Side-chain swaps in a nanobody against a Streptomyces DUF4333 protein

The target is a DUF4333 domain-containing protein from Streptomyces.

Target sequence: MTTRNGHTVSKDKLADTVAERLAATTGQAKPDITCPEALEGKADATTRCTLTAADGSTLGVTVTVSAVDGDNVDFDIKADDTPTPAS

Starting nanobody, numbered sequentially along the chain: QVQLQESGGGSVQAGGSLTLSCAASGYTNGTYLIGWFRQAPGKENEGVAAILTGIDYTTYADSVKGRFTISRDNAKDTVYLRMNSLKPEDTAIYYCASIKNLGRGPGEYDYWGQGTQVTVSS

The predicted pose of the binder on its target:
């Protein structure tokens, strides 16, 4: 079986990429993002990540691959309706 | 359907304070990013501050950190920008804007208010 490229975004690279996209959207500093699982780099693949605010409250985000162009992967990032308070 | 309306602009001397409001209507469920932007004469539109409406996550441009505070009142669907220690270079038209898909980027905000003028004199 022959493999050419990795098609999986590691959980740490995914978290950094999501944080960078949110910073680009806000025009500001990167948020604290954690992703427990890697994400397959193909259209419509999805996973869950967590944004943590400075007060310790969290907001779940669903990350969906919207496009793949060679090494570039685009995402839709949709926040949950309800955050989880700090414990 | 979504409407954003800024208010609270005006004239103030350097060192003074103003609080801007962005009243949002027509929102249904969900968390949105609401940002404040400003455009001075002859300059490009720049981001000032942003807040996620479902969580106390806030961001600021370096030029306003420590002077401006963004907050919201979910009961009234209103986002506030409290501006302290104002400088003449803060003079601009201030806009609020919102976006649902957080992955889109800064030029892709879905809704924009009409703007409110802030003038800071020396």
């Amino acid at each position: 079986m022959t493999t050419r490229n990795g098609h999986t975004v590691s959980k740490d690279k995914l978290a950094d990429t999501v944080a960078e996209r949110l910073a680009a959207t806000t025009g500001q500093a990167k948020p604290d993002i954690t992703c427990p699982e890697a994400l397959e780099g193909k259209a419509d693949a999805t996973t869950r990540c967590t944004l943590t605010a400075a007060d310790g409250s969290t907001l779940g985000v669903t990350v969906t691959v919207s496009a793949v162009d060679g090494d570039n992967v685009d995402f839709d990032i949709k926040a949950d309706d309800t955050p989880t308070p700090a414990s | 359907q979504v409407q954003l309306q800024e208010s609270g602009g005006g004239s103030v001397q350097a060192g003074g304070s103003l609080t801007l409001s962005c009243a949002a209507s027509g929102y249904t469920n969900g968390t949105y990013l609401i940002g404040w932007f400003r455009q001075a004469p002859g300059k490009e539109n720049e981001g000032v501050a942003a807040i996620l409406t479902g969580i106390d996550y806030t961001t600021y441009a370096d030029s306003v950190k420590g002077r401006f505070t963004i907050s919201r009142d979910n009961a009234k669907d209103t986002v506030y920008l409290r501006m302290n220690s104002l400088k003449p270079e803060d003079t601009a038209i201030y806009y609020c804007a919102s976006i649902k898909n957080l992955g889109r980027g800064p030029g892709e905000y879905d809704y924009w208010g009409q703007g409110t003028q802030v003038t800071v004199s020396s």

All structures and binding outcomes here are computer predictions, not measurements.

Trial 1. Swapping T31Y and L33H in the binder's CDR1 loop and Y57H in CDR2 yields a design predicted to grip the target less firmly than the start. Neither design has a reliable placement on the target, so contacts cannot explain why this rearrangement of aromatic rings fares worse. The start remains the current lead.

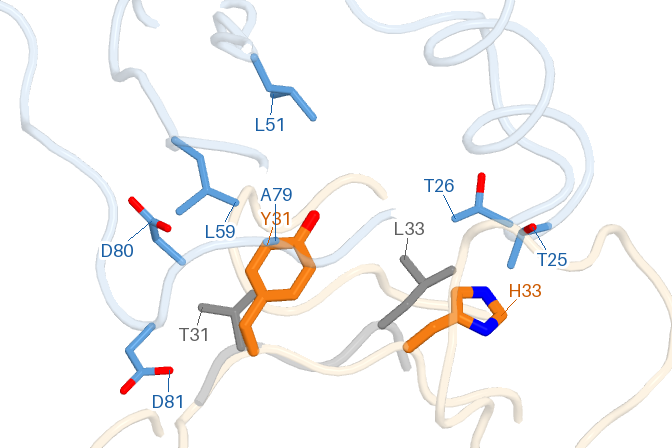
T31Y and L33H near target T25, T26, L59 and D81, with old side chains in gray, new ones in orange and target residues in blue. Here and below, any dashes link polar atoms that lie close in one sampled model; the text follows the consensus of the predictions, so the two can differ.

Trial 2. After N29R in CDR1 and D56N in CDR2, predicted binding remains comparable. Both swaps make the binder more positive, one adding a base and the other removing an acid, but its placement stays uncertain. Neither is kept.

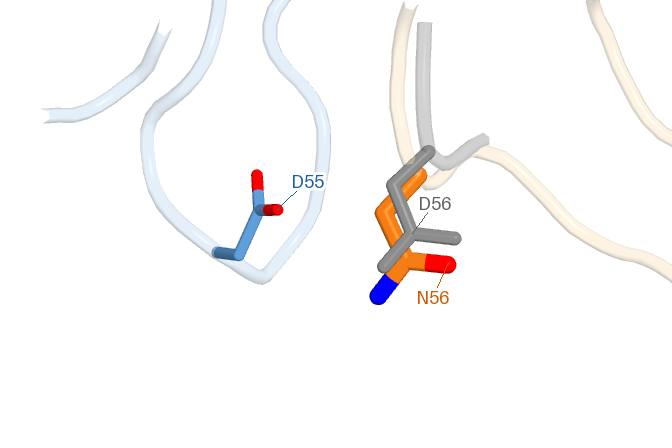
D56N beside target D55.

Trial 3. Introduced into CDR2, L52N and D56G give a lower predicted affinity. A hydrophobic side chain becomes polar and an acid gives way to flexible glycine. With no dependable contacts to compare, the cause is unclear, and the current lead stands.

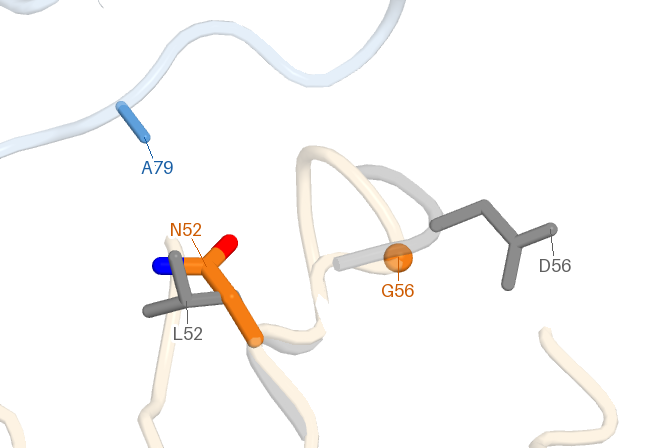
L52N and D56G with target A79, the old binder superimposed on the new pose.

Trial 4. The computed outcome of I99R in CDR3 is essentially no change in engagement of the target. Replacing a branched hydrocarbon with a long, positive side chain does not by itself settle the binder anywhere, and the swap is not adopted.

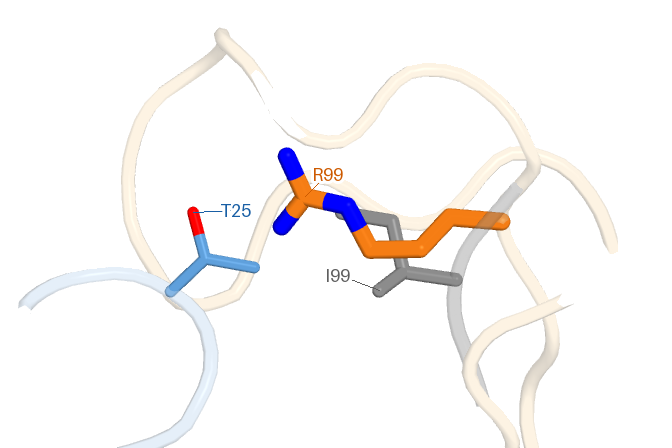
I99R beside target T25.

Trial 5. With G54F in CDR2 and N101F in CDR3, the modelled grip is looser than before. Phenyl rings offer much hydrophobic surface but need a matching place to sit. No trustworthy arrangement emerges to show how either fits, and both are dropped.

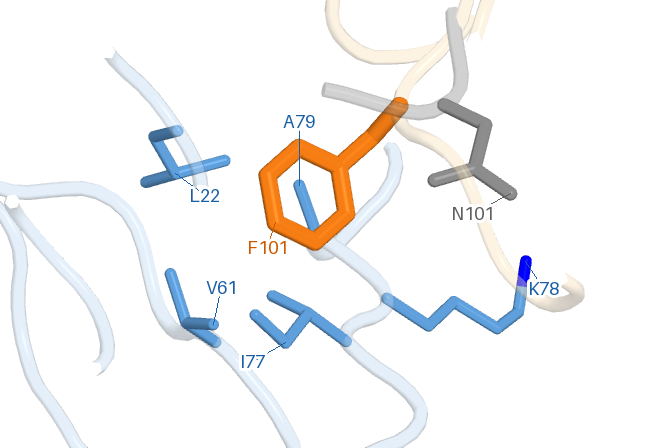
N101F near target L22, I77 and K78, the old binder superimposed on the new pose.

Trial 6. According to the model, pairing R104W with Y109S in CDR3 likely diminishes binding. The loop trades a charge for a ring at one position and loses a ring at another. The interface is still too uncertain to explain the result, and the current lead is unchanged.

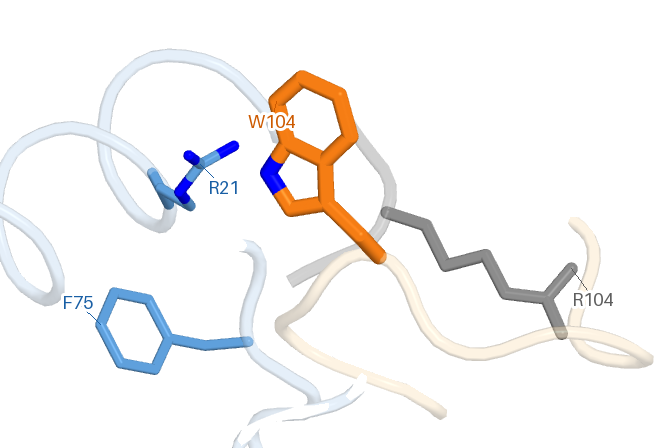
R104W near target R21 and F75.

Trial 7. T31R, Y57G and R104N, one in each CDR, yield a binder expected to hold the target less firmly. In effect, a positive charge moves from CDR3 to CDR1 while CDR2 loses an aromatic side chain. Again there are no reliable contacts to interpret, and the start keeps its place.

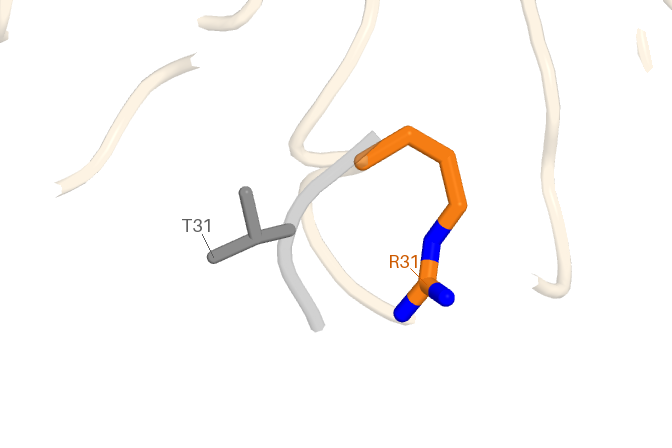
T31R, the old binder superimposed on the new pose, with no target residue close enough to draw.

Trial 8. After G30R and L33H in CDR1 and I99R in CDR3, predicted binding improves. The binder now takes up a well-defined position: its R30 rests against target D81, H33 grazes target T26, and R99 just reaches target T25. Arginine is a natural partner for an aspartate, and polar side chains can sit comfortably beside threonines. I99R alone is neutral in trial 4, and L33H belongs to a losing set in trial 1, but G30R is never tested alone, so the credit belongs to the combination. This design becomes the current lead.

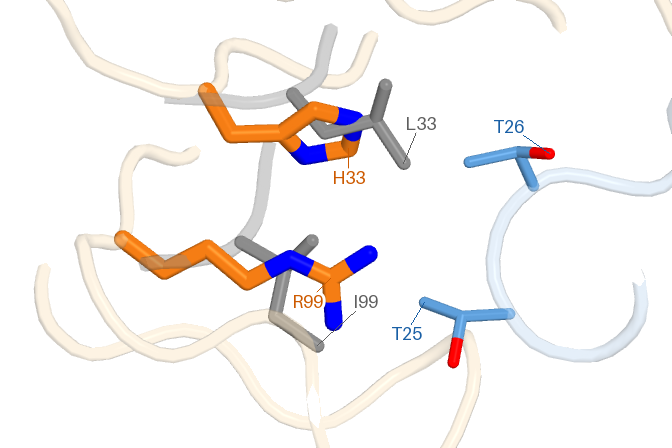
L33H and I99R near target T25 and T26.

Trial 9. Introduced together, G54E and T58S in CDR2 and K100Q in CDR3 severely compromise predicted affinity. In the current lead, G54 skims target P83, the T58 backbone hydrogen-bonds to target Q28, and K100 forms a salt bridge with target D81 and a hydrogen bond to the backbone of target A79. The variant loses its defined position. Adding an acid while removing a base plausibly sits badly with target D80 and D81, although the swaps cannot be separated. All are discarded.

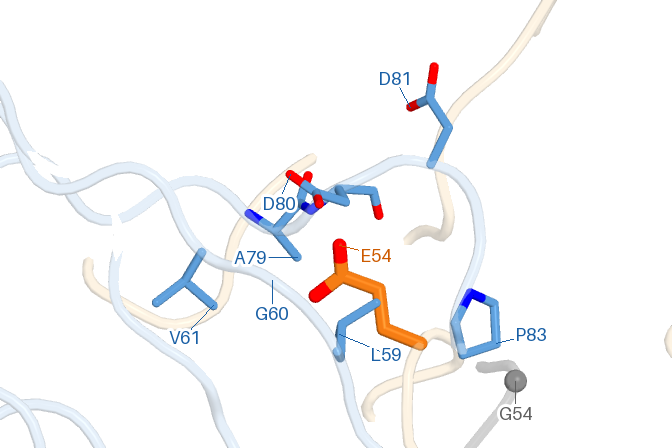
G54E near target L59, D80, D81 and P83, the variant superimposed on the earlier pose.

Trial 10. The predicted outcome of R99L and N101R in CDR3 is a large loss of engagement. Binder R99 has only marginal contact with target T25, whereas N101 lies against target D76 and K78 and hydrogen-bonds to target D76 and the backbone of target I77. Afterward the binder cannot be placed reliably. Arginine might seem suited to that aspartate, but it is probably too long to reproduce the compact amide's bonds, and R99L may add to the cost. Neither swap is kept.

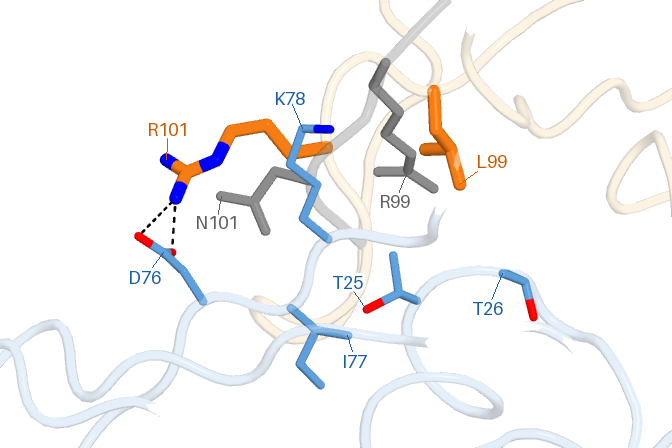
R99L and N101R with target T25, T26, D76, I77 and K78.

Trial 11. With G54T alone in CDR2, the predicted grip is far tighter than before. Where glycine only skims target P83, threonine lightly touches target L59, D80, D81 and P83, and the binder shifts. Binder H33 and L52 settle against target L22, with L52 leaving target L59. The hydrogen bond between binder T31 and target D81 now uses the binder's backbone rather than the target's, and binder Y57 loses its bond to target T26. Since the threonine's own contacts are light, much of the gain may come from this reseating. The variant becomes the current lead.

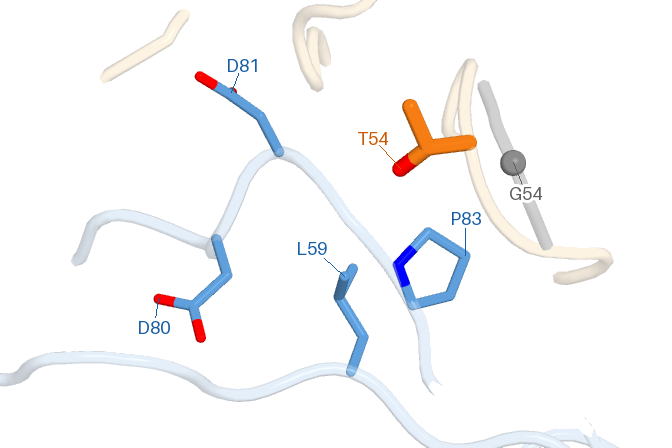
G54T among target L59, D80, D81 and P83.

Trial 12. The model indicates that T59V in CDR2 likely diminishes binding sharply. Binder T59 both rests on target T26 and hydrogen-bonds to it, while the valine variant has no dependable placement. Valine has nearly the same shape as threonine, with a methyl in place of the hydroxyl, so this single swap points to the hydrogen bond as the important feature. T59 stays.

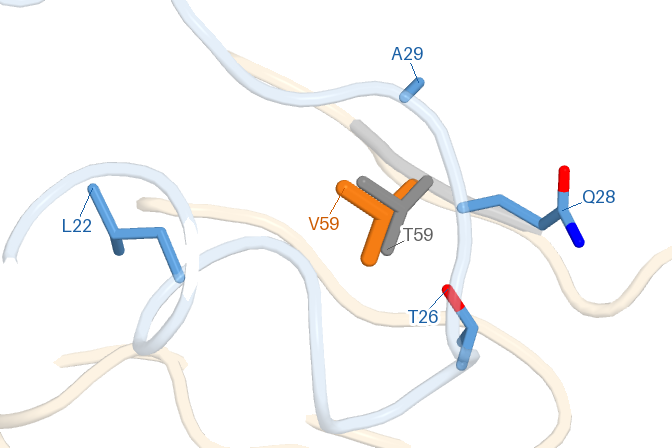
T59V near target L22, T26, Q28 and A29, the variant superimposed on the earlier pose.

Trial 13. N101K and L102P in CDR3 yield a binder predicted to grip far less firmly than the current lead. Before the swaps, N101 bonds to target D76 and the backbone of target I77, while L102 nestles against target L22 and I77 and joins the latter backbone to backbone. Afterward no clear binding arrangement remains. Proline lacks a backbone NH and lysine lacks asparagine's amide, so either could disrupt pairing with this target strand. Both are rejected.

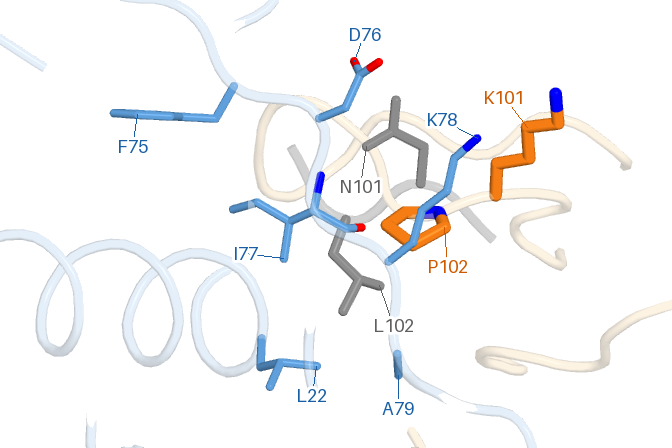
N101K and L102P near target L22, D76, I77 and K78, the variant superimposed on the earlier pose.

Trial 14. After L102I and Y109S in CDR3, computed binding deteriorates greatly. The current lead fits L102 against target L22 and I77 and hydrogen-bonds Y109 to target T25, but the variant's position is uncertain. Isoleucine branches closer to the backbone than leucine, which may spoil the fit, and serine keeps a hydroxyl without tyrosine's reach. Either could be responsible, and neither is carried forward.

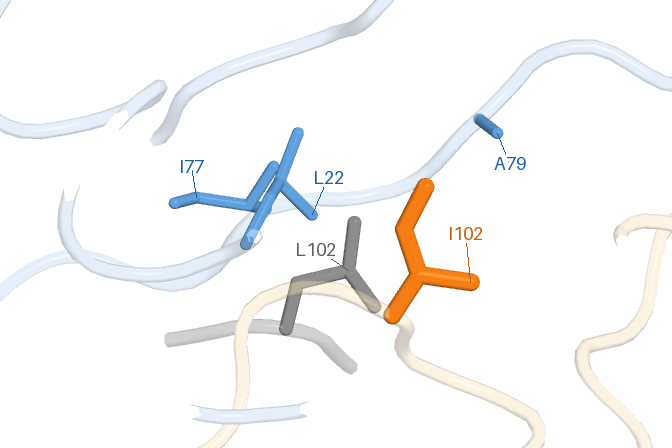
L102I near target L22, I77 and A79.

Trial 15. Introduced into the binder, R30K in CDR1 and I55M in CDR2 give a reduced predicted affinity. Lysine still lies against target D81. Isoleucine contacts target L51, A53, S57, T58, L59 and P83, whereas methionine misses target A53 and P83. Binder L52 also loses target L22, although binder T31 gains contact with target L59 and rearranges its bonds to target D81. Branched isoleucine may fill this largely hydrophobic patch better than flexible methionine, but a cost from R30K cannot be excluded. The current lead stands.

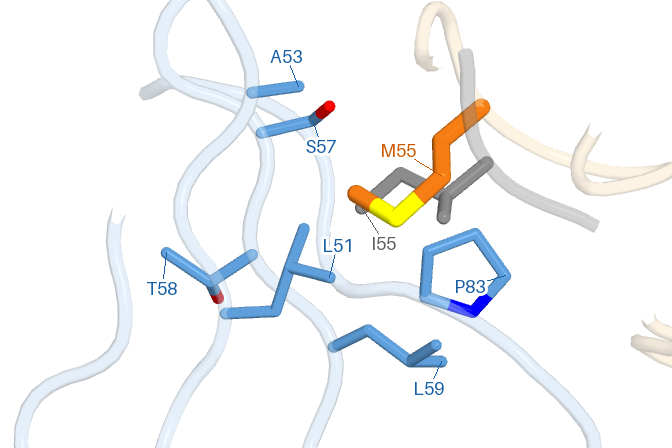
I55M among target L51, A53, S57, T58, L59 and P83.

Trial 16. The modelled outcome of T31M in CDR1 with G103W and P106Y in CDR3 is a heavy loss of engagement. In the current lead, T31 touches target A79 and hydrogen-bonds with target D80 and D81, the G103 backbone bonds to target R21, and P106 sits on target A24. Every swap enlarges a residue already at the interface, and methionine also removes a hydroxyl. Crowding is thus a reasonable explanation for the variant finding no settled position. It is set aside.

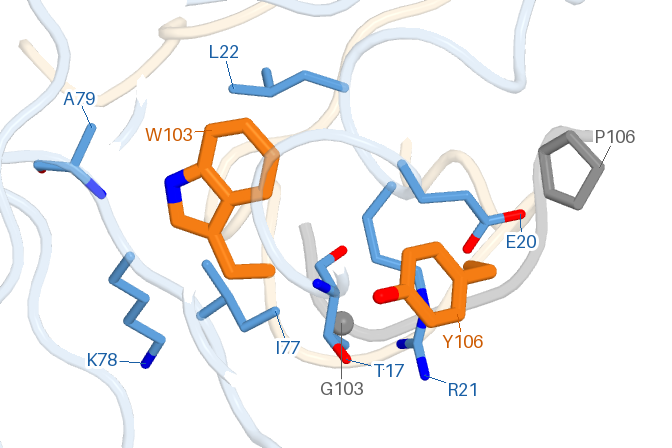
G103W and P106Y near target E20, R21, L22 and I77, the variant superimposed on the earlier pose.

Trial 17. With K100Y and G107D in CDR3, the expected grip is tighter than before. Position 100 gives up its salt bridge with target D81 and lays a tyrosine against target K78, whose long, positive side chain suits an aromatic ring. Position 107 makes no lasting target contact before or after. Elsewhere, the binder's R30 backbone gains a hydrogen bond to target D81, R99 gains one to the backbone of target L22, and T59 meets target A29. Binder H33 loses contact with target L22, and N101 with target K78. The tyrosine offers the more visible explanation, but the aspartate could act through loop shape or charge. Both swaps enter the current lead.

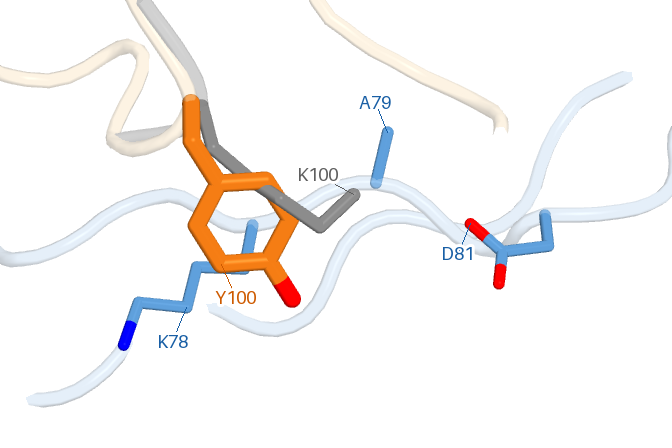
K100Y near target K78, A79 and D81.

Trial 18. By the model's account, Y100P in CDR3 likely weakens binding. The contact with target K78 disappears, and proline finds no steady partner. Hydrogen bonds from the binder's neighbouring residues go too, those from R99 to the backbone of target L22 and from N101 to target D76. This suggests that proline distorts the loop as well as removing a useful ring. Y100 is retained.

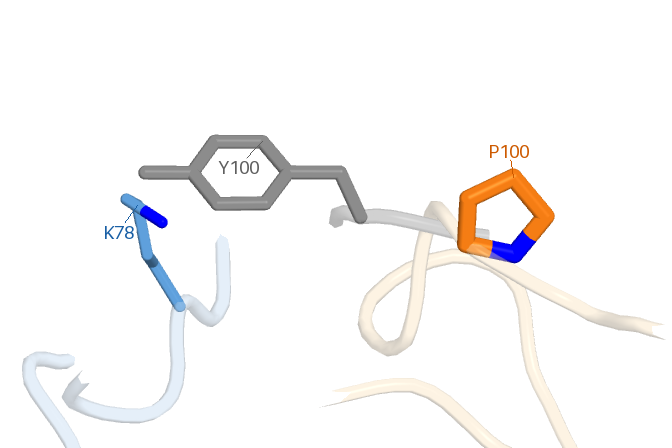
Y100P beside target K78.

Trial 19. L52P in CDR2 and N101G in CDR3 yield a binder predicted to hold the target much less firmly. They remove the leucine that leans on target L22 and the amide that bonds to target D76 and I77, and the binder's placement becomes unreliable. Proline restricts the backbone and glycine loosens it, so altered loop shapes may compound the loss of those side chains. Neither swap is kept.

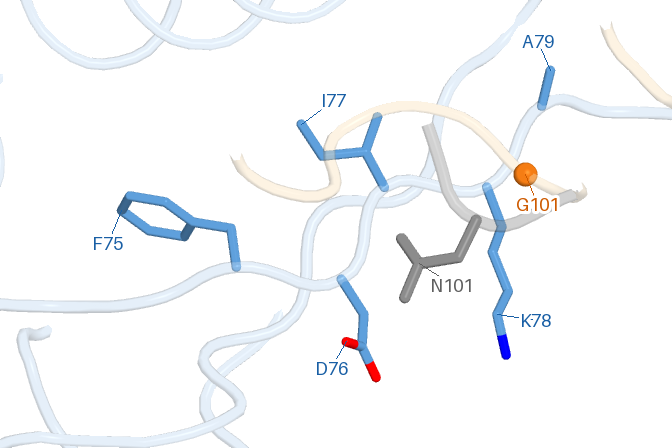
N101G near target D76, I77 and K78, the variant superimposed on the earlier pose.

The best design overall is that of trial 17, carrying G30R, L33H, G54T, I99R, K100Y and G107D. It is predicted to bind far better than the start, with a confidently modelled interface.

Final sequence: QVQLQESGGGSVQAGGSLTLSCAASGYTNRTYHIGWFRQAPGKENEGVAAILTTIDYTTYADSVKGRFTISRDNAKDTVYLRMNSLKPEDTAIYYCASRYNLGRGPDEYDYWGQGTQVTVSS

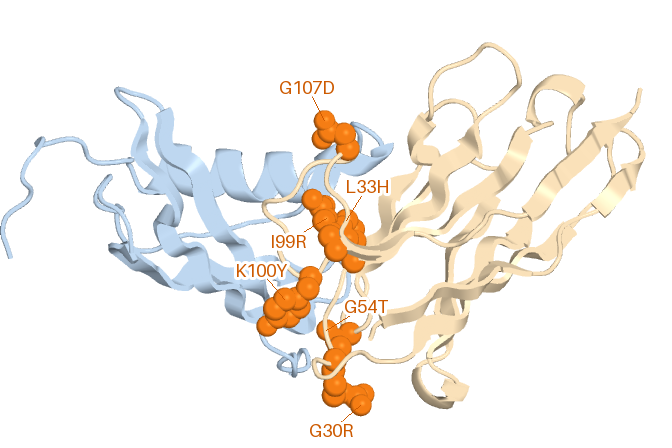
The final complex, with the target in pale blue, the binder in pale orange and side chains that differ from the start as orange spheres.

The predictions favor a binder whose CDR3 spans the target's strand at D76 to K78 and its helix at R21 to T26. Along the strand, they favor tyrosine over proline at binder position 100, a short amide at 101 and leucine at 102. Every variant replacing N101 fares worse, though each carries another swap too. Against the helix, binder R99, G103, P106 and Y109 supply hydrogen bonds and close contact.

In CDR2, the predictions favor threonine over glycine at 54 and a hydroxyl at 59 for target T26, both supported by single swaps. Combined swaps suggest keeping hydrophobic L52 against target L22 and branched I55 in the patch around target L51 and L59. In CDR1, positive R30 and small, polar T31 suit the target's acidic D80 and D81 loop.

The changes to avoid, on the same computed evidence, are proline at binder position 100 and valine at 59. Less certainly, because they come only in combinations, the same goes for proline at 52 or 102, an acid at 54, serine at 109, and bulky side chains at 31, 103 or 106.